# Nanobody variants against Mycoplasma genitalium holo-[acyl-carrier-protein] synthase

The starting design is a 124-residue nanobody (VHH) that sits on a mostly helical patch of holo-[acyl-carrier-protein] synthase from Mycoplasma genitalium, using all three CDRs and part of its framework.

Target sequence: MVVGIGIDVVQLKRFLTLVETSDCFAKRLLTSNELNSYWKLNNNQRANFLAVHWTLKEAIYKATSHIKPLFTKLEIYKLNNQYRCEFIQNINLLLSVSYTNCHVSAICLAQQNG

Starting binder: QVQLQESGGGLVQPGGSLRLSCAASGFTLRDYDMSWVRQAPGEGREWVSGIYPGDGITDYADSVKGRFTIARDNVKNTLYLLMDSLKSDDTAVYYCAKVVFDGRSFRLYVDVSWGQGTQVTVSS

Predicted complex (target, then binder):
């Protein structure tokens, strides 16, 4: 049963500005495991990493707003080229991301398994 | 009327030291995420170091860890970057930056206030 849907769209260039000027945004967005991956990236890769993770976590938050999950506890990972996030309360998250040169968009469909 | 004025740059030999200063007016330094950012000729901007509001937790880019120290004087409302063991790769214009971001209501807000920068040149 679908219990929520969320969508978010962001401009990529704002994340390059953040990468160039502060480590604080990344630390408030990413889990410890995601930070370990993030620090291995160059600035352009970091900007893309933050944009994807922000947009996905916003979409998840909107789909699960009755829970109000903390972004630093939402671990995003890839399995078979698909974004995944393990969630609580028997909720399954279906995630998709698309982007152009200028924007990233993400959608989250939250389903409860009974 | 946020103003940031960097100073203390110059020409120095490899292995030398410099102290950069950023005098701030129009706001209280300790309330904001403050950073040093550098830009070498023909390169993009690179975050160097930051200091968090309040308790003043600091962090550094891997390229400068152990050589650079960020500090804040709340009485003088001045941010510092102490640079030791300078290398030619440290040659750049160094900027002081006040960084504000907020993510609410489907919008990511980002605003950065910059100084004019101070040149650091490391050459033999």

Numbering runs sequentially along each chain, without an antibody scheme. Binder Val37, Trp47, Val99, Val112 and Trp114 gather around target Thr21. Binder Asp33, Tyr52 and Asp59 face the target stretch from Ser22 to Lys27, while CDR3 covers target Phe15, Leu18 and Phe25. All structures and binding effects here come from computation, not measurement.

Each step is compared with the parent sequence, the best design up to that point. Substitutions are always in the binder.

## 1. D33Y and D59N

Under D33Y and D59N, predicted binding to the target is far better. In CDR1, Asp33 hydrogen bonds to target Ser22; Tyr33 instead rests against target Ser22 and Cys24 and hydrogen bonds to the backbone and side chain of Asp23. In CDR2, Asp59 forms a salt bridge with target Lys27 but lies near the like charge of Asp23, whereas neutral Asn59 hydrogen bonds to that aspartate. Binder Tyr52 trades its bond to target Lys27 for contact with Asp23, and binder Trp47 gains contact with target Trp39.

Replacing acids with hydrogen bond donors around a target carboxylate plausibly explains the gain, though neither substitution is tested alone. Both carry forward.

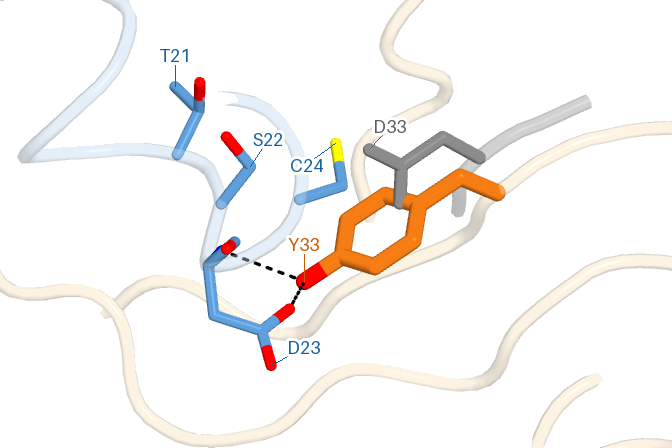
D33Y beside target Thr21, Ser22, Asp23 and Cys24, with the old side chain gray, the new one orange and target residues blue. In every panel, a dashed line is a polar contact in that particular model; the text counts only contacts that most of the models share.

## 2. G103L

The G103L variant has a predicted affinity similar to that of the parent sequence. Gly103 in CDR3 only grazes target Trp54 and Glu58, while leucine reaches target Phe25, Arg28 and Trp54. Binder Leu108 meanwhile loses contact with target Leu18, which may offset the added packing. Gly103 stays.

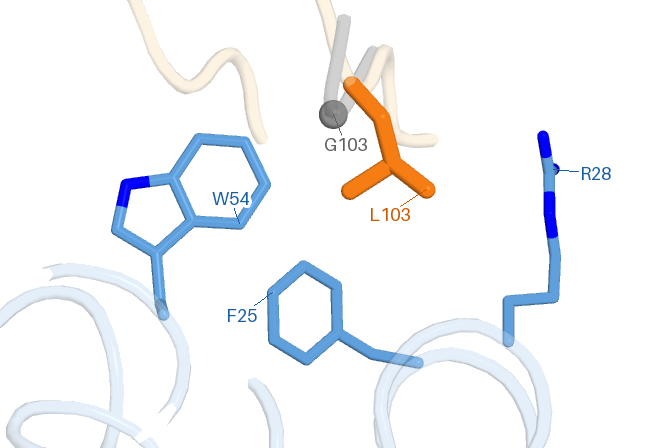
G103L with target Phe25, Arg28 and Trp54.

## 3. L108R

L108R is predicted to make a far worse binder. Leu108 in CDR3 hydrogen bonds through its backbone to target Arg14 and nestles against Arg14, Phe15, Leu18 and Phe25. The variant cannot be placed reliably, so its contacts are unknown. A positive charge probably suits neither this hydrophobic patch nor the neighboring target arginine. Leu108 stays.

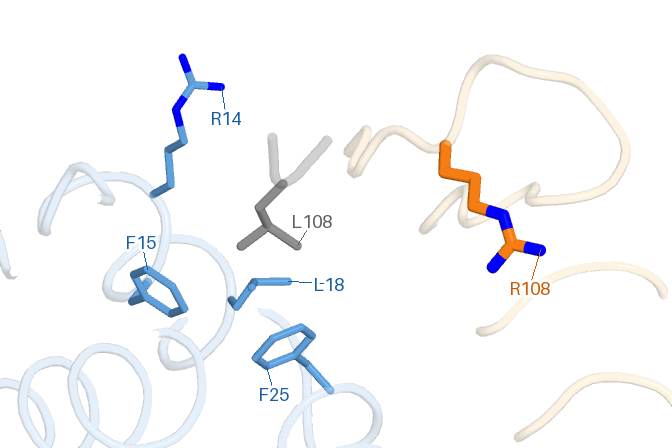
L108R laid onto the parent pose, with target Arg14, Phe15, Leu18 and Phe25.

## 4. Y33W, N59P, L108I and V110G

Evaluated together, Y33W, N59P, L108I and V110G greatly hurt modelled binding. In the parent, Tyr33 and Asn59 bond to target Asp23, Leu108 covers the hydrophobic patch, and Val110 touches target Thr17 and Leu18. No dependable pose emerges for the variant. Proline lacks asparagine's donor group and glycine has no side chain to pack, but the loss cannot be assigned to one substitution. None is kept.

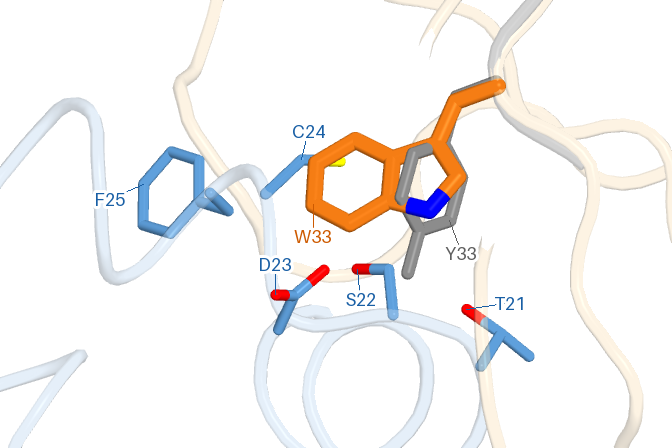
Y33W laid onto the parent pose, with target Thr21 through Phe25.

## 5. Y109D

Under Y109D, computed binding is better. Tyr109 in CDR3 has no consistent contact with the target, while Asp109 forms a salt bridge with target Arg14. The charge pairing appears to outweigh a lost contact between binder Leu108 and target Leu18. Asp109 joins the parent sequence.

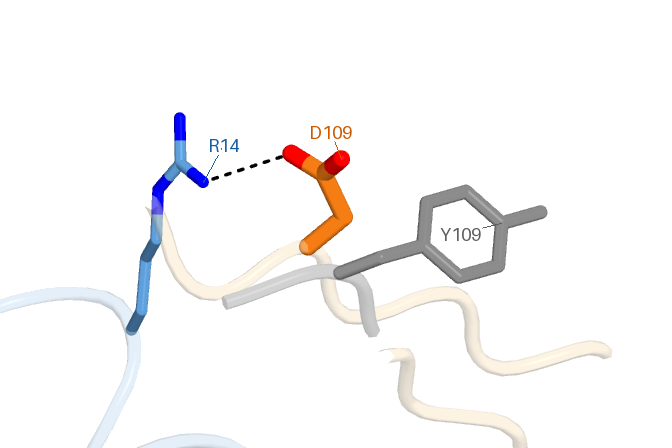
Y109D with target Arg14.

## 6. R107W and L108Y

The variant with R107W and L108Y has far lower predicted affinity than the parent sequence. Arg107 sits near the like charge of target Arg14, and its replacement Trp107 lies against target Trp54. Tyr108 touches target Arg14 and Phe15 but lacks leucine's backbone hydrogen bond and its contact with Phe25. Binder Phe101 also loses target Phe25 and Arg28, and binder Val37 loses target Thr21. Such scattered losses suggest that the bulky pair shifts how the nanobody sits. Both are dropped.

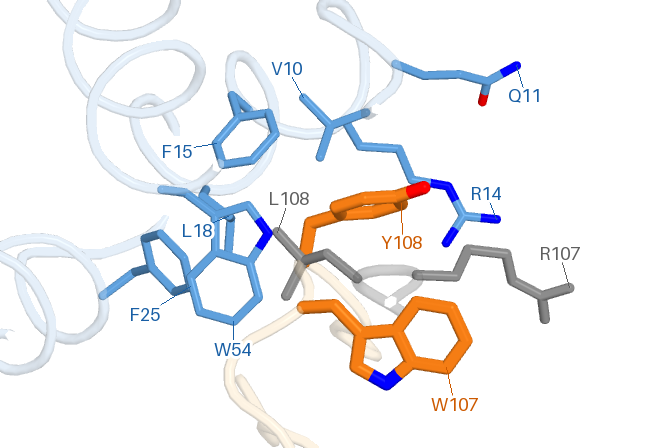
L108Y and R107W with target residues including Arg14, Phe15, Leu18, Phe25 and Trp54.

## 7. G103H, D109G, V110G and V112N

Combining G103H, D109G, V110G and V112N is expected to give a far worse binder, and the pose is uncertain. In the parent, Asp109, Val110 and Val112 meet target Arg14, Leu18 and Thr21 respectively, and Gly103 lies near target Trp54. Removing a salt bridge and hydrophobic side chains together may leave CDR3 poorly anchored; the histidine's role is unknown. The parent sequence stands.

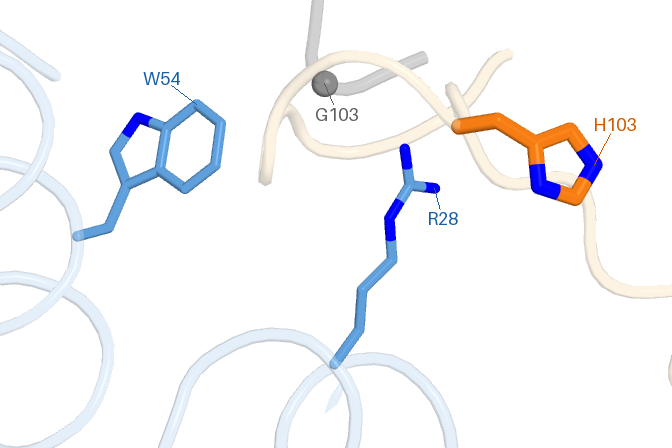
G103H laid onto the parent pose, with target Arg28 and Trp54.

## 8. Y33F and L108D

When binding is computed for Y33F with L108D, the pair hurts it severely and yields no trustworthy placement. Phenylalanine lacks the hydroxyl that Tyr33 offers target Asp23, and aspartate puts a charge where Leu108 meets target Phe15 and Phe25. Either could account for the loss, and neither is kept.

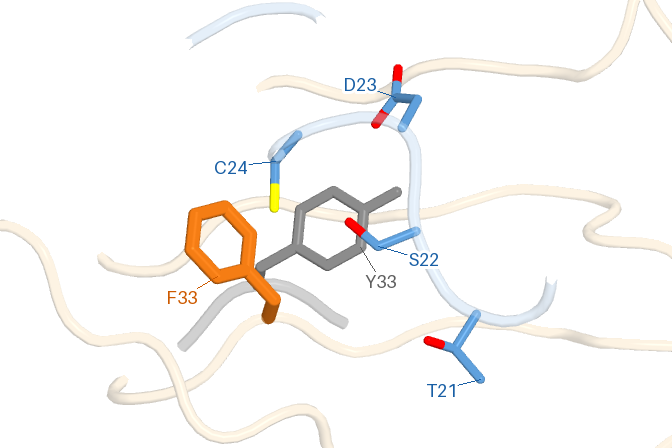
Y33F with target Thr21, Ser22, Asp23 and Cys24.

## 9. N59L

Under N59L, predicted binding is far worse, and the complex cannot be modelled with confidence. Leucine is close to asparagine in size but cannot make its side-chain hydrogen bond to target Asp23. Because this is the only substitution, it suggests that position 59, near charged target Asp23 and Lys27, needs a polar group. Asn59 stays.

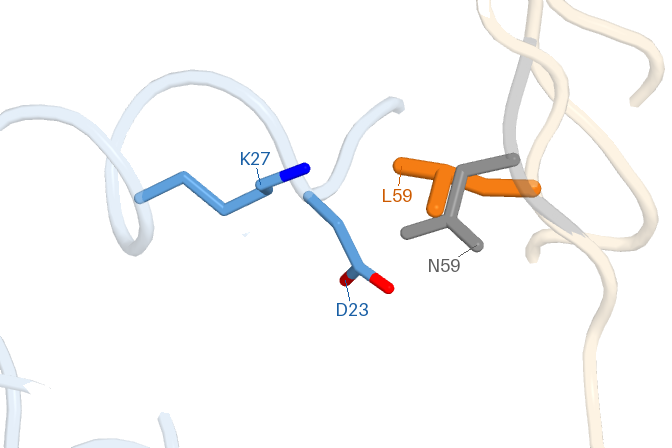
N59L with target Asp23 and Lys27.

## 10. V99F, S105K, V110F and V112N

The variant carrying V99F, S105K, V110F and V112N has much lower computed affinity than the parent sequence. Val99 and Val112 lie against target Thr21, Val110 meets target Leu18, and Ser105 brushes target Trp54 and Glu58. Aromatic rings may crowd sites that fit valine, but without a reliable pose the cause remains open. The set is discarded.

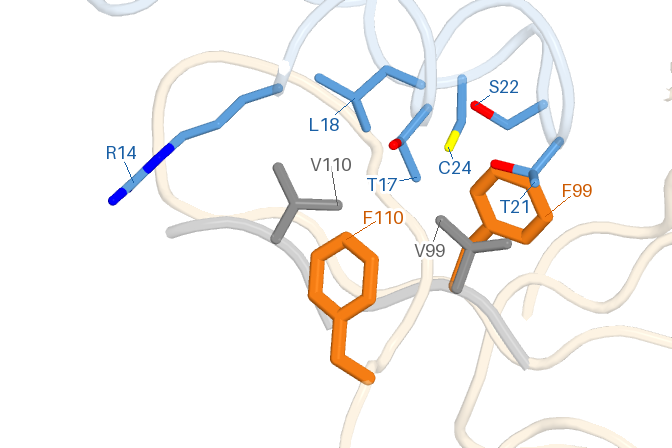
V99F and V110F laid onto the parent pose, with target residues including Thr17, Leu18, Thr21 and Ser22.

## 11. Y52N and F101W

Y52N with F101W is predicted to be a far worse binder, with no clear binding position. Tyr52 hydrogen bonds to target Asp23 and touches Cys24, while Phe101 fits among target Leu18, Cys24, Phe25 and Arg28. Asparagine may be too short for the first role, or tryptophan too large for the second. Neither carries forward.

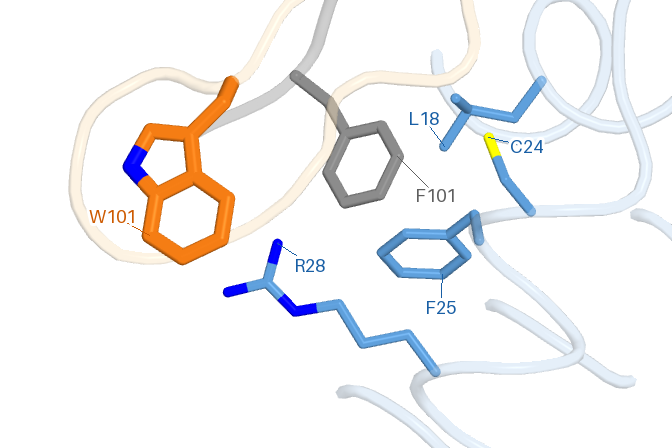
F101W laid onto the parent pose, with target Leu18, Cys24, Phe25 and Arg28.

## 12. V99A and R107E

Evaluated as a pair, V99A and R107E hurt predicted binding sharply. Alanine trims a side chain that contacts target Thr21. Glutamate might be expected to relieve repulsion between binder Arg107 and target Arg14, yet any such benefit fails to show in this combination. There is no reliable pose to explain why, and the parent sequence is unchanged.

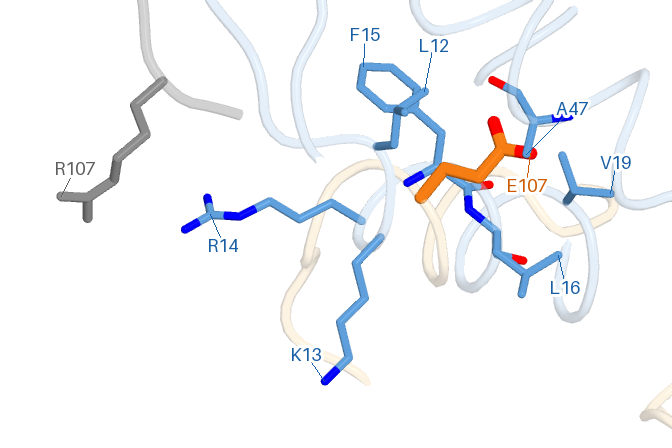
R107E laid onto the parent pose, with target residues including Lys13, Arg14 and Phe15.

## 13. S35G and F101N

Under S35G and F101N, modelled binding is far worse and the placement is unresolved. Glycine removes the CDR1 hydroxyl that can bond to the backbone of target Thr21. Asparagine brings a polar amide to where Phe101 meets target Leu18 and Phe25. Both are plausible costs, and both substitutions are dropped.

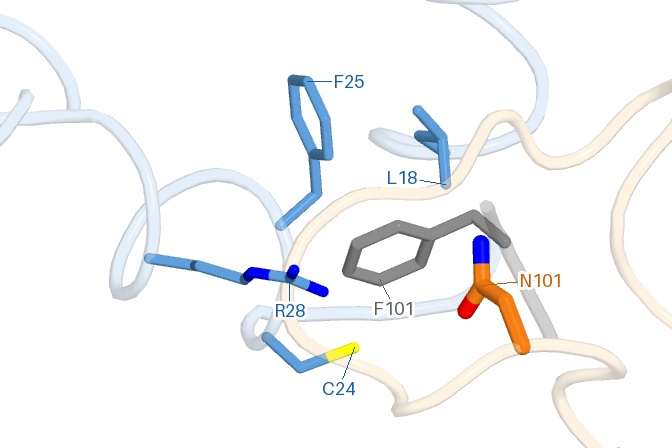
F101N laid onto the parent pose, with target Leu18, Cys24, Phe25 and Arg28.

## 14. F101I

The F101I variant has about the same predicted affinity as the parent sequence. Isoleucine keeps phenylalanine's contacts with target Leu18 and Phe25 and gives up those with Cys24 and Arg28. Hydrophobic contact with the first pair therefore seems to matter more than an aromatic ring. The parent sequence retains Phe101.

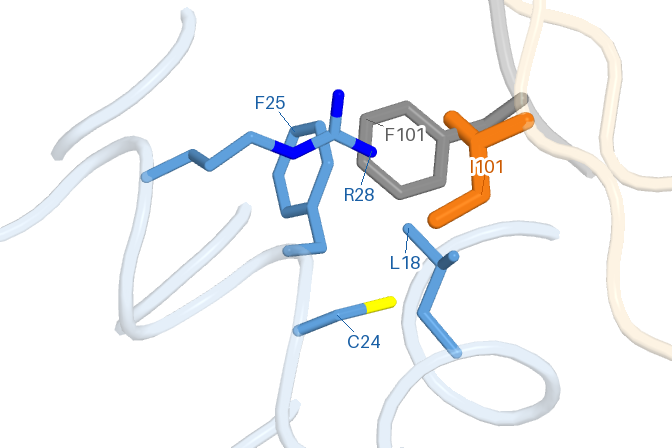
F101I with target Leu18, Cys24, Phe25 and Arg28.

## 15. L108F

By prediction, L108F probably makes a worse binder. Phe108 preserves the backbone hydrogen bond to target Arg14 and the packing against Phe15 and Phe25, and adds Leu18. Binder Asp109 and Val110 gain packing with target Arg14 and Thr17 respectively, while binder Trp47 loses target Trp39. These contacts do not readily explain the decline. Leu108 stays.

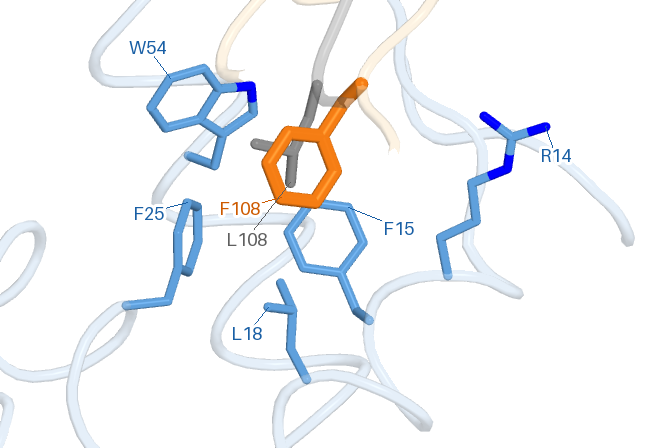
L108F with target Arg14, Phe15, Leu18, Phe25 and Trp54.

## 16. L108W and V112A

Binding is computed for L108W with V112A, which together hurt it greatly and leave no credible pose. Tryptophan may overfill leucine's place against target Phe15 and Phe25, and alanine may fall short of target Thr21, which Val112 touches. The effects cannot be separated, and neither substitution is kept.

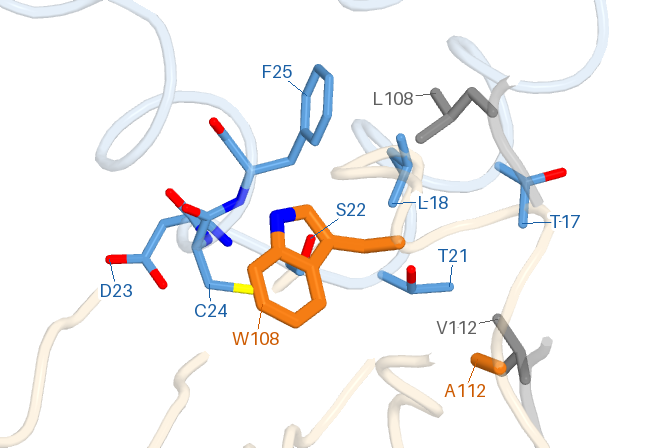
L108W and V112A laid onto the parent pose, with target residues including Leu18, Thr21 and Phe25.

## 17. F101I, G103A, S105G and F106G

Under F101I, G103A, S105G and F106G, predicted binding is better. Ile101 again keeps target Leu18 and Phe25 while releasing Cys24 and Arg28. Ala103 settles against target Trp54, which glycine only skims. Gly105 loses serine's faint contact with target Trp54 and Glu58, and Gly106 now brushes those residues, whereas Phe106 grazes target Asp8, Val9 and Lys62.

F101I alone is neutral, so the gain presumably involves the other substitutions, perhaps through a more flexible loop that fits closer to target Trp54. All four carry forward.

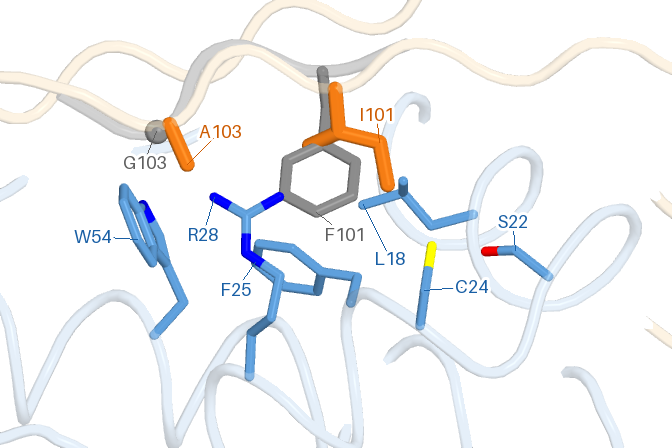
F101I and G103A with target residues including Leu18, Phe25, Arg28 and Trp54.

## 18. A103W, G105R, D109K and V112E

The variant with A103W, G105R, D109K and V112E has far lower predicted affinity than the parent sequence, and its pose is undetermined. In the parent, Ala103 meets target Trp54, Gly105 has no stable partner, Asp109 now only grazes target Arg14, and Val112 contacts target Thr21. Bulk at 103, a positive charge near the target arginine or an acid in valine's packed site could each contribute. None is kept.

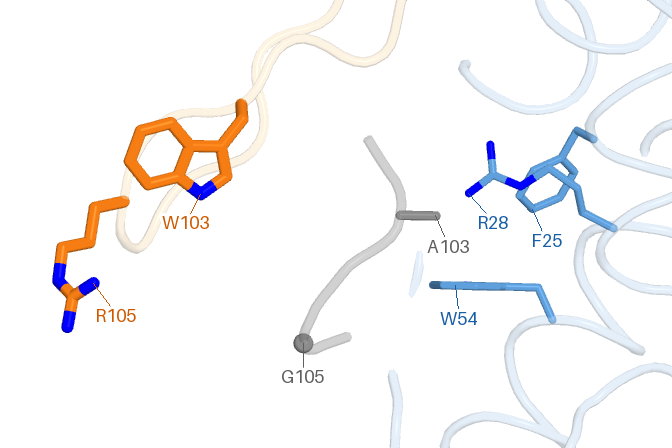
A103W and G105R laid onto the parent pose, with target Phe25, Arg28 and Trp54.

## The best design

The step 17 design ranks highest, with a confidently modelled interface and far better predicted binding than the start. It carries D33Y, D59N, F101I, G103A, S105G, F106G and Y109D.

Final binder: QVQLQESGGGLVQPGGSLRLSCAASGFTLRDYYMSWVRQAPGEGREWVSGIYPGDGITNYADSVKGRFTIARDNVKNTLYLLMDSLKSDDTAVYYCAKVVIDARGGRLDVDVSWGQGTQVTVSS

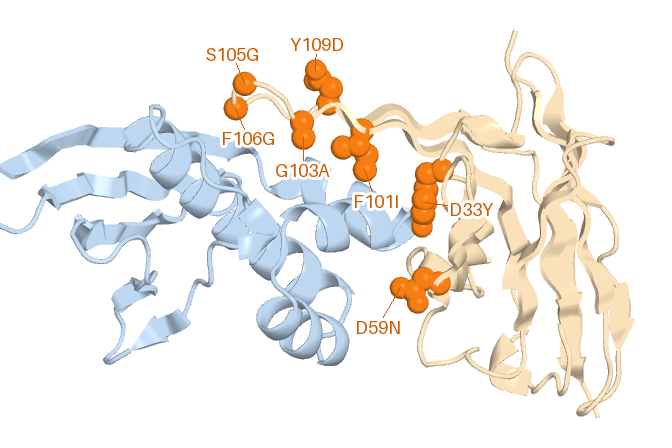
The final complex, with the target pale blue, the binder pale orange and side chains that differ from the start as orange spheres.

## What the target wants

The predictions favor neutral hydrogen bond donors around target Asp23, supplied by binder Tyr33, Tyr52 and Asn59. Target Thr21 is enclosed by binder Val37, Trp47, Val99, Val112 and Trp114, with binder Ser35 bonding to its backbone. Over target Phe15, Leu18 and Phe25, the models favor medium-sized hydrophobic side chains in CDR3: leucine at 108, valine at 110 and isoleucine or phenylalanine at 101. They also favor an acid at binder position 109, although its salt bridge does not persist in the final model, and small residues at 103, 105 and 106 as a group.

The clearest things to avoid are arginine or phenylalanine at binder position 108 and leucine at 59. Larger rings at 108, tryptophan or asparagine at 101, and replacement of the CDR3 interface valines also look unfavorable, though that evidence comes only from combined substitutions.